Q: Which surface does this antibody Fv cover on its target, a lipoyl-binding domain-containing protein from Candidatus Acetothermia bacterium?

Target: MSEENDKYLHLPDLGEVDEVTIVEWLKGEGESFAVGDDLVEVETEKTTFIVDAPAAGRIERILRRAGEKACTGDRLAELTSQL

Starting Fv: VH: EVQLQESGPSLVKPSQTLSLTCSVTGDSVTRLQVSWIRKFPGNKLEYMGYILVSGSIYYHPSLKSRISITRDTSKNQYYLQLNSVTTEDTATYYCASQRKAVWGAGTTVTVSS VL: DIVLTQSPATLSVTPGDSVSLSCRASQSVSIILHWYQQKSHESPRLLIKYATRSVSGIPSRFSGSGSGTDFTLSINSVETEDFGMYFCQQQLEVPLTFGGGTKLEIK

Folding the sequences together gives this model.
């Protein structure tokens, strides 16, 4: 479970949630982050959730932009590993 | 910096409608999830309901027959309306945005004859 | 509704003690559980979000742990300004619910 999680930010399993909408990216393309930093806020049909960084890195490319939808396990962004 | 401020009456008679306003500064009401929360005597907290960024509104089931939460983008305000109040609605009322980690100062409403 | 049960209801301590406050959910809330402090005559203050995540401006003596149904707020070396009420709150399922609270008081 290594290269996929190192290369991509995924929408985590939120339980009985089928779909979210991206509300706002809290880090932009090219921006670095530490483990645990807030990266993106998503909205379920019921409430909101913030996806945080699983490791230090940088946003290489945003794959799901604000207003777009995503399901559990979807790739939300491409990441570059911490150097 | 986002700030929230509640305003409205401190005393309401039973059977009347309680109307409160939450004024927002530092961000737009279209970009915030805002909740109405109340604290009863005895330190119990209740989420009354909230409006999502999308505009979807959720109410506590015990209140849904008499509660209304709305927003006005031109005034940058949220509103709470609670109909047919009883003395059991006596509480301190807050508006809050969890994403911004900000609560208003709260407004204490007493329902009494 | 997801019921959050906080224990103990009251915790009496001396400043300098380290303490743990418990919150148990009636069903899994994953990590979508937050901790609030409320002192007399103040609005609640967010201490920990998403079970373990720090909040800007909150002293490092506050930390959170747990996931699923069992959660803990830890205060390392309680200070006099820490006395007050502590609430957990889940944000996974509607209606959003708070625990009944733990009162932290001076011994």

A: It covers a largely acidic patch of strands and the loop carrying K46, with nonpolar spots at V23, F49 and I50. All structures and binding changes here are computed predictions, unconfirmed by measurement. Numbering is sequential along each chain, and residues without a chain label are the target's.

Q: Heavy-chain S56 has no steady contact, and light-chain E93 salt-bridges K46 near E16. Do heavy-chain S56K and light-chain E93D tighten or loosen binding?

A: They tighten it, by prediction, and this variant becomes the parent sequence. The lysine grazes E45, while the shorter aspartate keeps the bridge and may escape repulsion from E16. Either could be responsible.

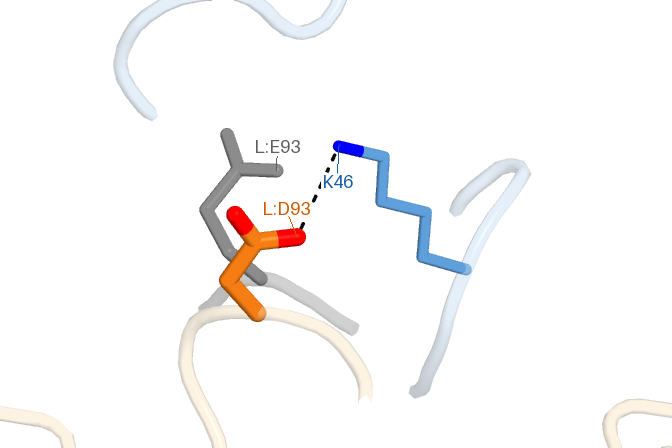
Light-chain E93D beside K46, with the old side chain gray, the new orange and target residues blue. Here and below, any dashes link polar atoms that lie close in one sampled model; only those that persist from model to model count as bonds in the text.

Q: Light-chain Y50 lies against F49 and I50, hydrogen-bonding the latter's backbone, and light-chain L96 grazes T47. Do light-chain Y50E and L96F weaken binding?

A: Yes, predicted binding is far weaker. Both new residues only brush the target, and light-chain R53 loses its bond to I50. Replacing a ring with an acid near D52 is the likelier cause.

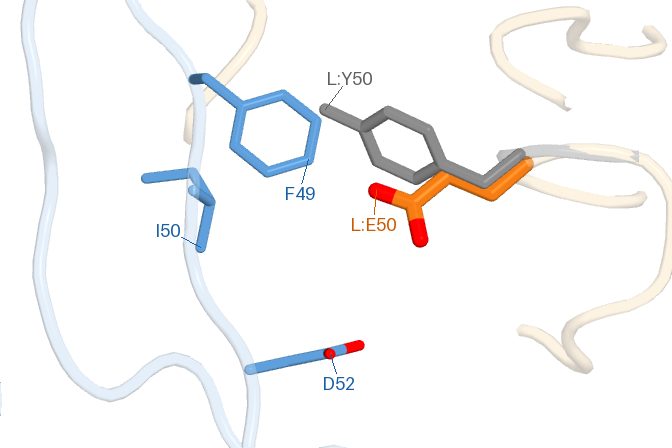
Light-chain Y50E with F49, I50 and D52.

Q: Heavy-chain K56 grazes E45. Is binding lost with heavy-chain K56Y plus light-chain Y50V, which removes that same ring?

A: Yes, predicted binding declines sharply. No reliable pose emerges, so blaming the missing ring is only an inference.

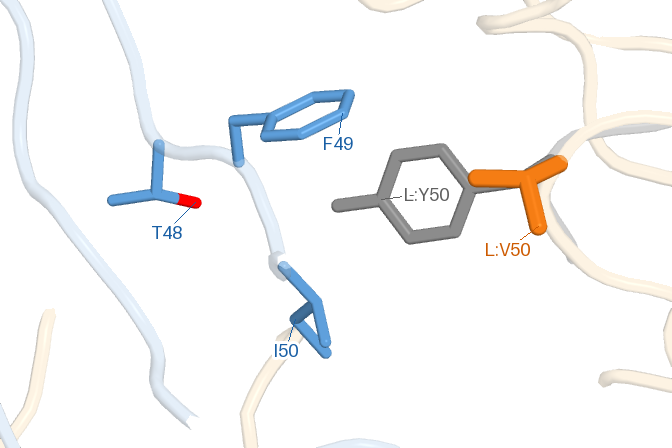
Light-chain Y50V overlaid on the parent pose, with T48, F49 and I50.

Q: Heavy-chain Y50 rests on K46 and bonds its backbone, while heavy-chain R99 salt-bridges E24 and E41. Do heavy-chain Y50F and R99K make a worse binder than the parent sequence?

A: Yes, it is predicted to bind worse. Lysine keeps both bridges, but phenylalanine hardly reaches K46, which points to the missing hydroxyl.

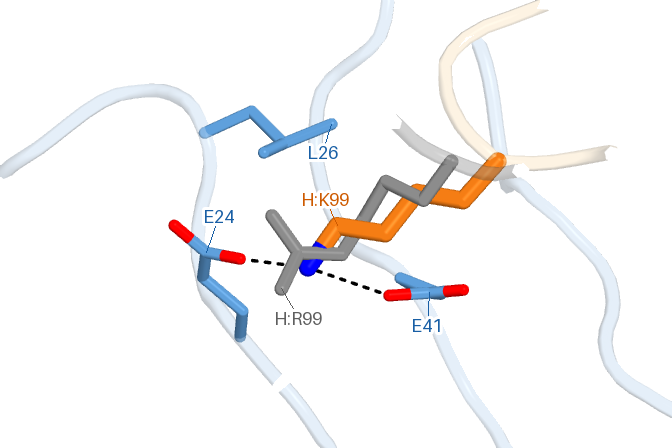
Heavy-chain R99K with E24, L26 and E41.

Q: Is light-chain Y50F alone favourable, given the tyrosine's contacts with F49 and I50?

A: No, it is predicted to be unfavourable. The ring still meets F49, but the I50 contacts go and the pose shifts. The hydroxyl probably anchors the ring.

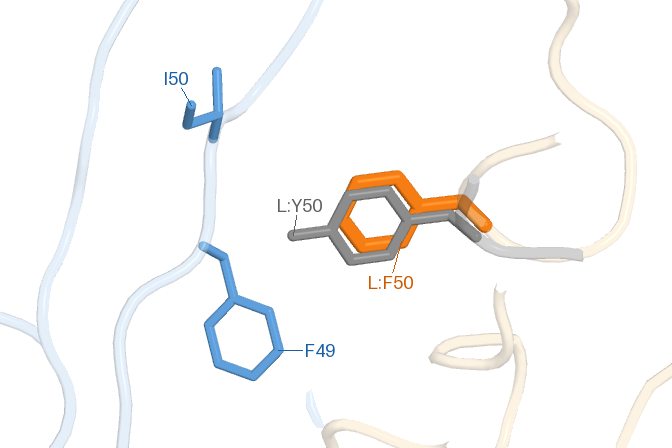
Light-chain Y50F with F49 and I50.

Q: What does heavy-chain Y50A, removing the tyrosine on K46, do to complex formation?

A: It is predicted to disfavour it. Alanine makes no steady contact, the pose shifts, and heavy-chain V53 and S54 lose their backbone bonds to E43. The tyrosine seems to help position that loop.

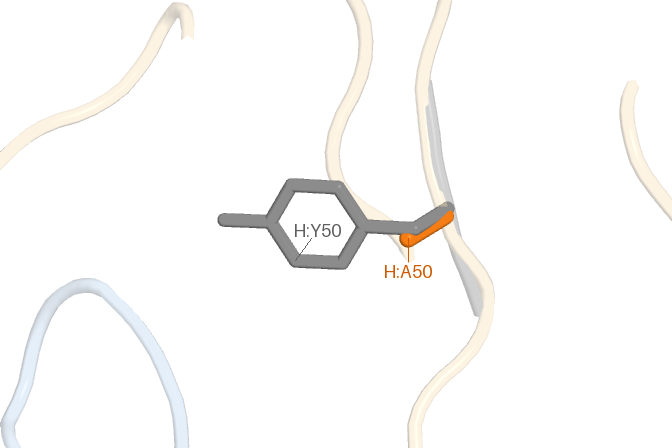
Heavy-chain Y50A, with no target residue near enough to draw.

Q: Heavy-chain R31 salt-bridges E24, and light-chain V94 leans on K46. Do heavy-chain R31N and light-chain V94E tighten or loosen binding?

A: They loosen it greatly in the prediction, with no trustworthy pose to inspect. Losing a positive charge and adding a negative one plausibly suits this acidic surface poorly.

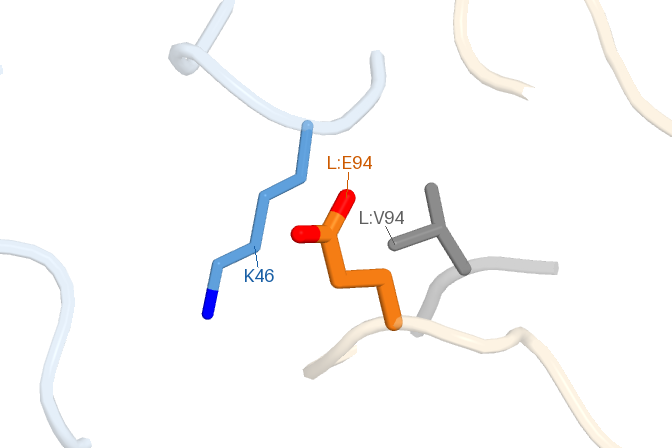
Light-chain V94E with K46.

Q: Heavy-chain L52 nestles against E43, K46 and T47. Does heavy-chain L52N make a weaker binder?

A: Yes, weaker as modelled. Asparagine only skims E43 and T48, the pose shifts, and neighbouring hydrogen bonds to E43 vanish. Leucine's nonpolar bulk probably seats the loop.

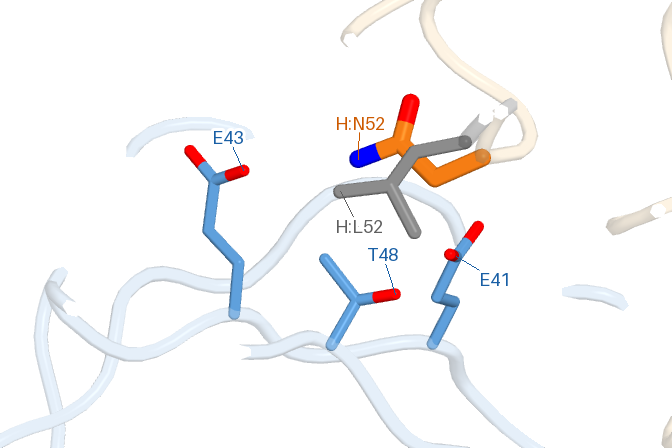
Heavy-chain L52N with E41, E43 and T48.

Q: Heavy-chain K56 and light-chain L92 lightly touch E45 and T47, respectively. Is binding lost with heavy-chain K56S and light-chain L92K?

A: Yes, predicted binding declines. Serine has no steady partner, and the new lysine brushes L14 and E16. Other contacts are gained, so the cause is unclear.

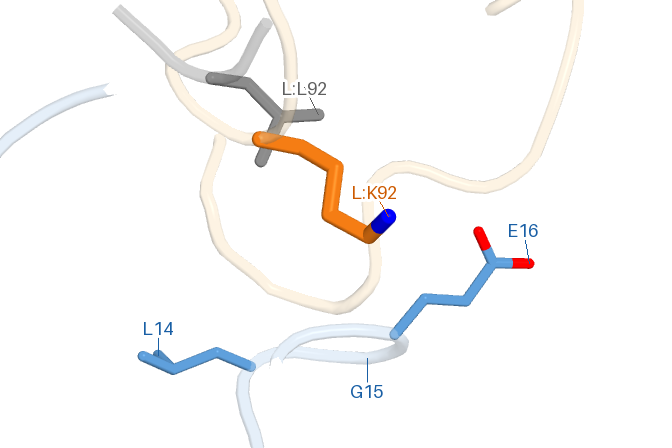
Light-chain L92K with L14, G15 and E16.

Q: Heavy-chain L52I and K56R replace the leucine on E43, K46 and T47 and the lysine by E45. Is this variant worse than the parent sequence?

A: Yes, it is expected to bind worse. Arginine bonds the E45 backbone, but isoleucine moves onto T48 and the shifted loop loses its E43 bonds. Branching close to the backbone may fit poorly.

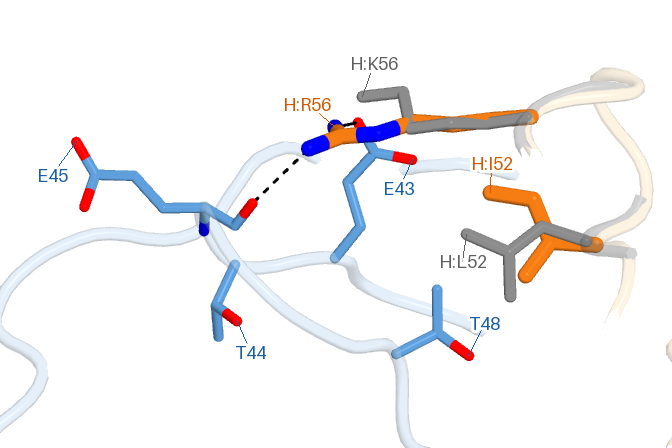
Heavy-chain L52I and K56R with E43, T44, E45 and T48.

Q: Heavy-chain S54 hydrogen-bonds E43, and light-chain Y50 covers F49 and I50. Are heavy-chain S54T and light-chain Y50E favourable?

A: No, they are predicted to be strongly unfavourable, and the pose is unresolved. Every variant replacing this tyrosine suffers, although threonine may contribute too.

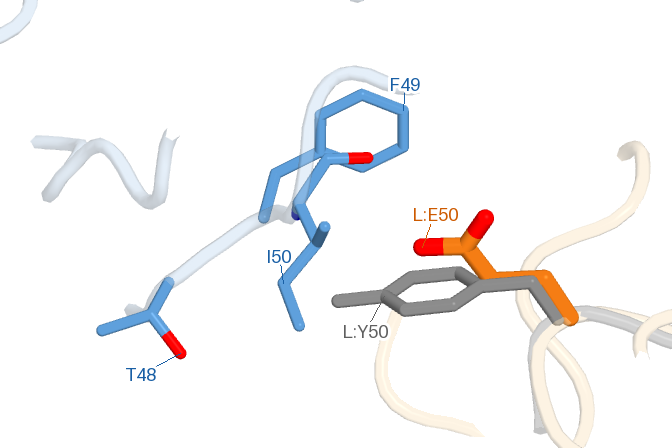
Light-chain Y50E overlaid on the parent pose, with T48, F49 and I50.

Q: Heavy-chain V53 touches V23 and bonds E43 through its own backbone. Heavy-chain Y58 lies along E45 and K46, bonding the E45 backbone. How do heavy-chain V53P and Y58F affect complex formation?

A: They are predicted to favour it, and both join the parent sequence. Proline meets V23 and T48, while phenylalanine keeps K46. Both hydrogen bonds go, so added packing or a stiffer loop may compensate, though neither mutation is isolated.

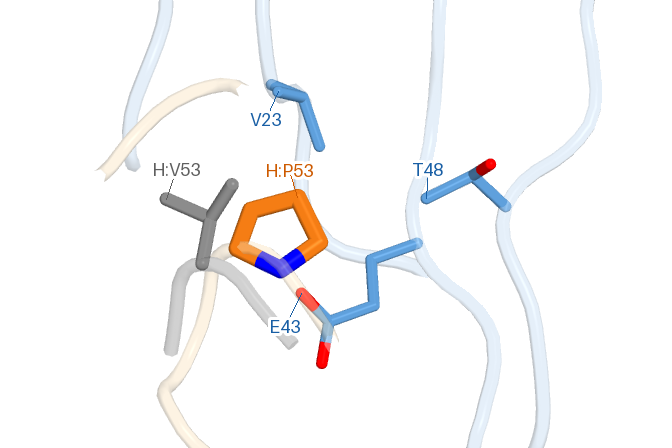
Heavy-chain V53P with V23, E43 and T48.

Q: Heavy-chain R31I and P53R replace the arginine bridging E24 and the proline on V23 and T48. Is binding tightened or loosened?

A: It is greatly loosened, by prediction. Isoleucine finds no steady contact, while the new arginine touches V23 and bridges E24 and E41. Heavy-chain S54 loses its backbone bond to E43 and light-chain Y50 leaves F49, suggesting that new bridges cannot offset a disturbed fit.

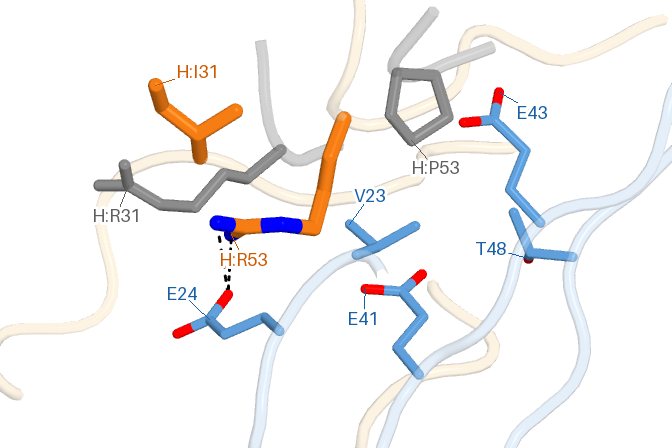
Heavy-chain P53R and R31I with V23, E24, E41, E43 and T48.

Q: Does heavy-chain L52M, at the leucine against E43, K46 and T47, weaken binding?

A: No, predicted binding is about unchanged, and the parent sequence stays. Methionine keeps those contacts, perhaps because, like leucine, it is nonpolar and unbranched next to the backbone.

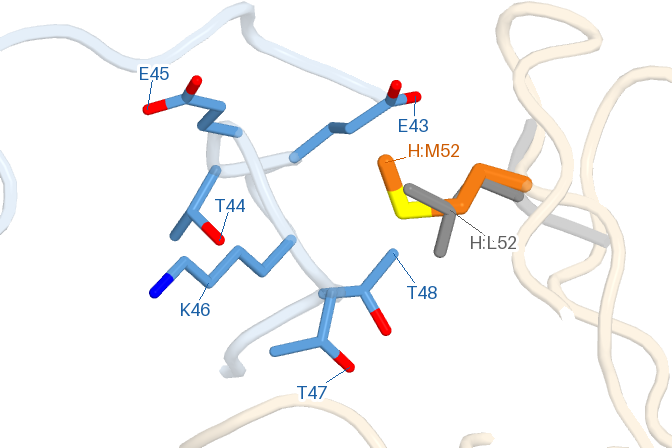
Heavy-chain L52M with E43 through T48.

Q: Heavy-chain S54 bonds E43, and heavy-chain F58 rests on K46. Is binding lost with heavy-chain S54N and F58K?

A: Yes, computed binding declines. Asparagine lets go of E43, and lysine merely skims E45 and K46. Either the lost hydrogen bonds or the lost ring could explain it.

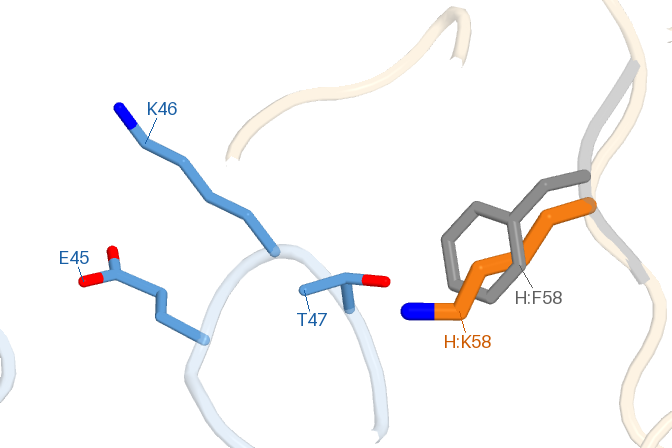
Heavy-chain F58K with E45, K46 and T47.

Q: Light-chain R53 salt-bridges D52, and light-chain L92 now grazes K46. Do light-chain R53F and L92F make a worse binder than the parent sequence?

A: Yes, it is predicted to bind worse. The rings lie against D52 and E16, respectively, probably a poor exchange for a salt bridge.

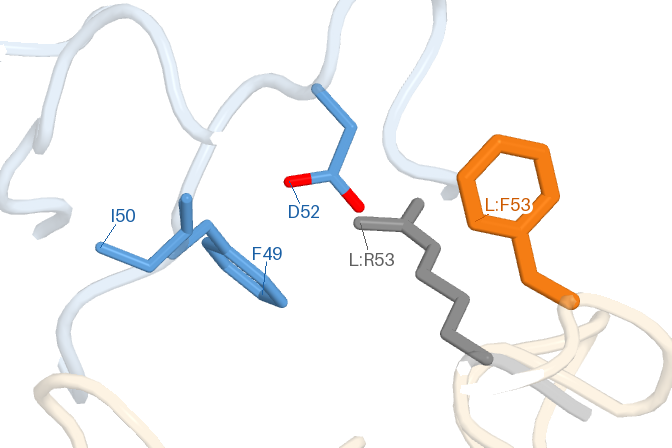
Light-chain R53F with F49, I50 and D52.

Q: Light-chain Q91 hydrogen-bonds T47. Is light-chain Q91D favourable?

A: Yes, it is predicted to be favourable and joins the parent sequence. Aspartate only brushes T47, while heavy-chain R99 trades contact with L26 for I50. These contacts do not clearly explain the gain.

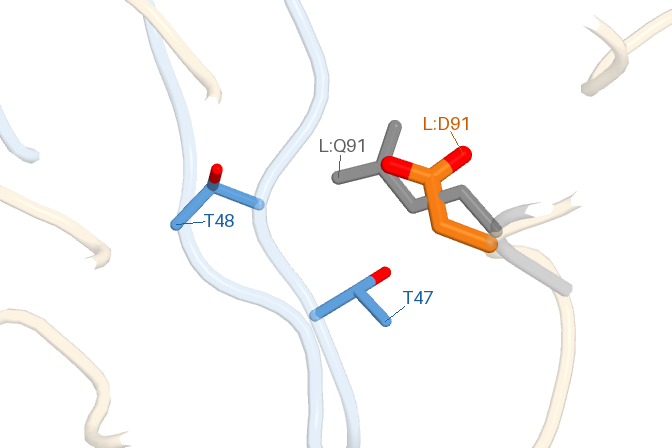
Light-chain Q91D with T47 and T48.

Q: Which design is best overall?

A: That last variant, which is predicted to bind far better than the start. It carries heavy-chain V53P, S56K and Y58F with light-chain Q91D and E93D.

Final Fv: VH: EVQLQESGPSLVKPSQTLSLTCSVTGDSVTRLQVSWIRKFPGNKLEYMGYILPSGKIFYHPSLKSRISITRDTSKNQYYLQLNSVTTEDTATYYCASQRKAVWGAGTTVTVSS VL: DIVLTQSPATLSVTPGDSVSLSCRASQSVSIILHWYQQKSHESPRLLIKYATRSVSGIPSRFSGSGSGTDFTLSINSVETEDFGMYFCQQDLDVPLTFGGGTKLEIK

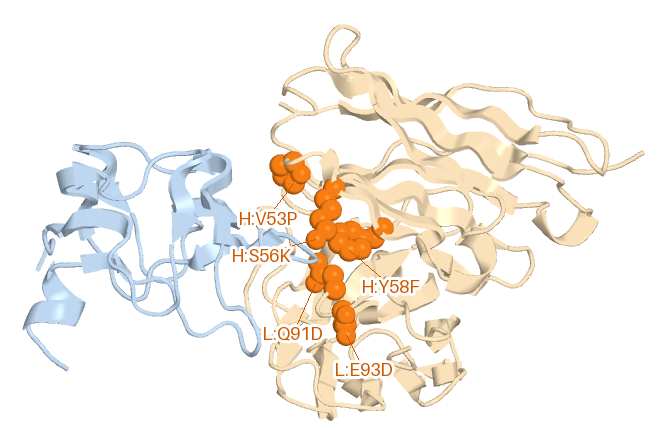
The final complex, with the target pale blue, the binder pale orange and mutated side chains as orange spheres.

Q: What does this target want from a binder?

A: The predictions favour tyrosine at both light-chain 50 and heavy-chain 50, bonding the I50 and K46 backbones, respectively. Around E43, they favour leucine or methionine at heavy-chain 52 and serine at heavy-chain 54. Aspartate is preferred to glutamine at light-chain 91.

Paired mutations, which also underlie the serine preference, give less certain support to heavy-chain P53, K56 and F58, to light-chain D93 opposite K46, and to heavy-chain R31 and light-chain R53 facing acids. Heavy-chain Q33 on T48, heavy-chain R99 on E41 and light-chain K49 on D38 also line the interface, but none is tested alone.

The predictions argue against removing either tyrosine's hydroxyl, placing an acid beside F49 and I50, or unseating the heavy-chain loop from E43, even to gain salt bridges.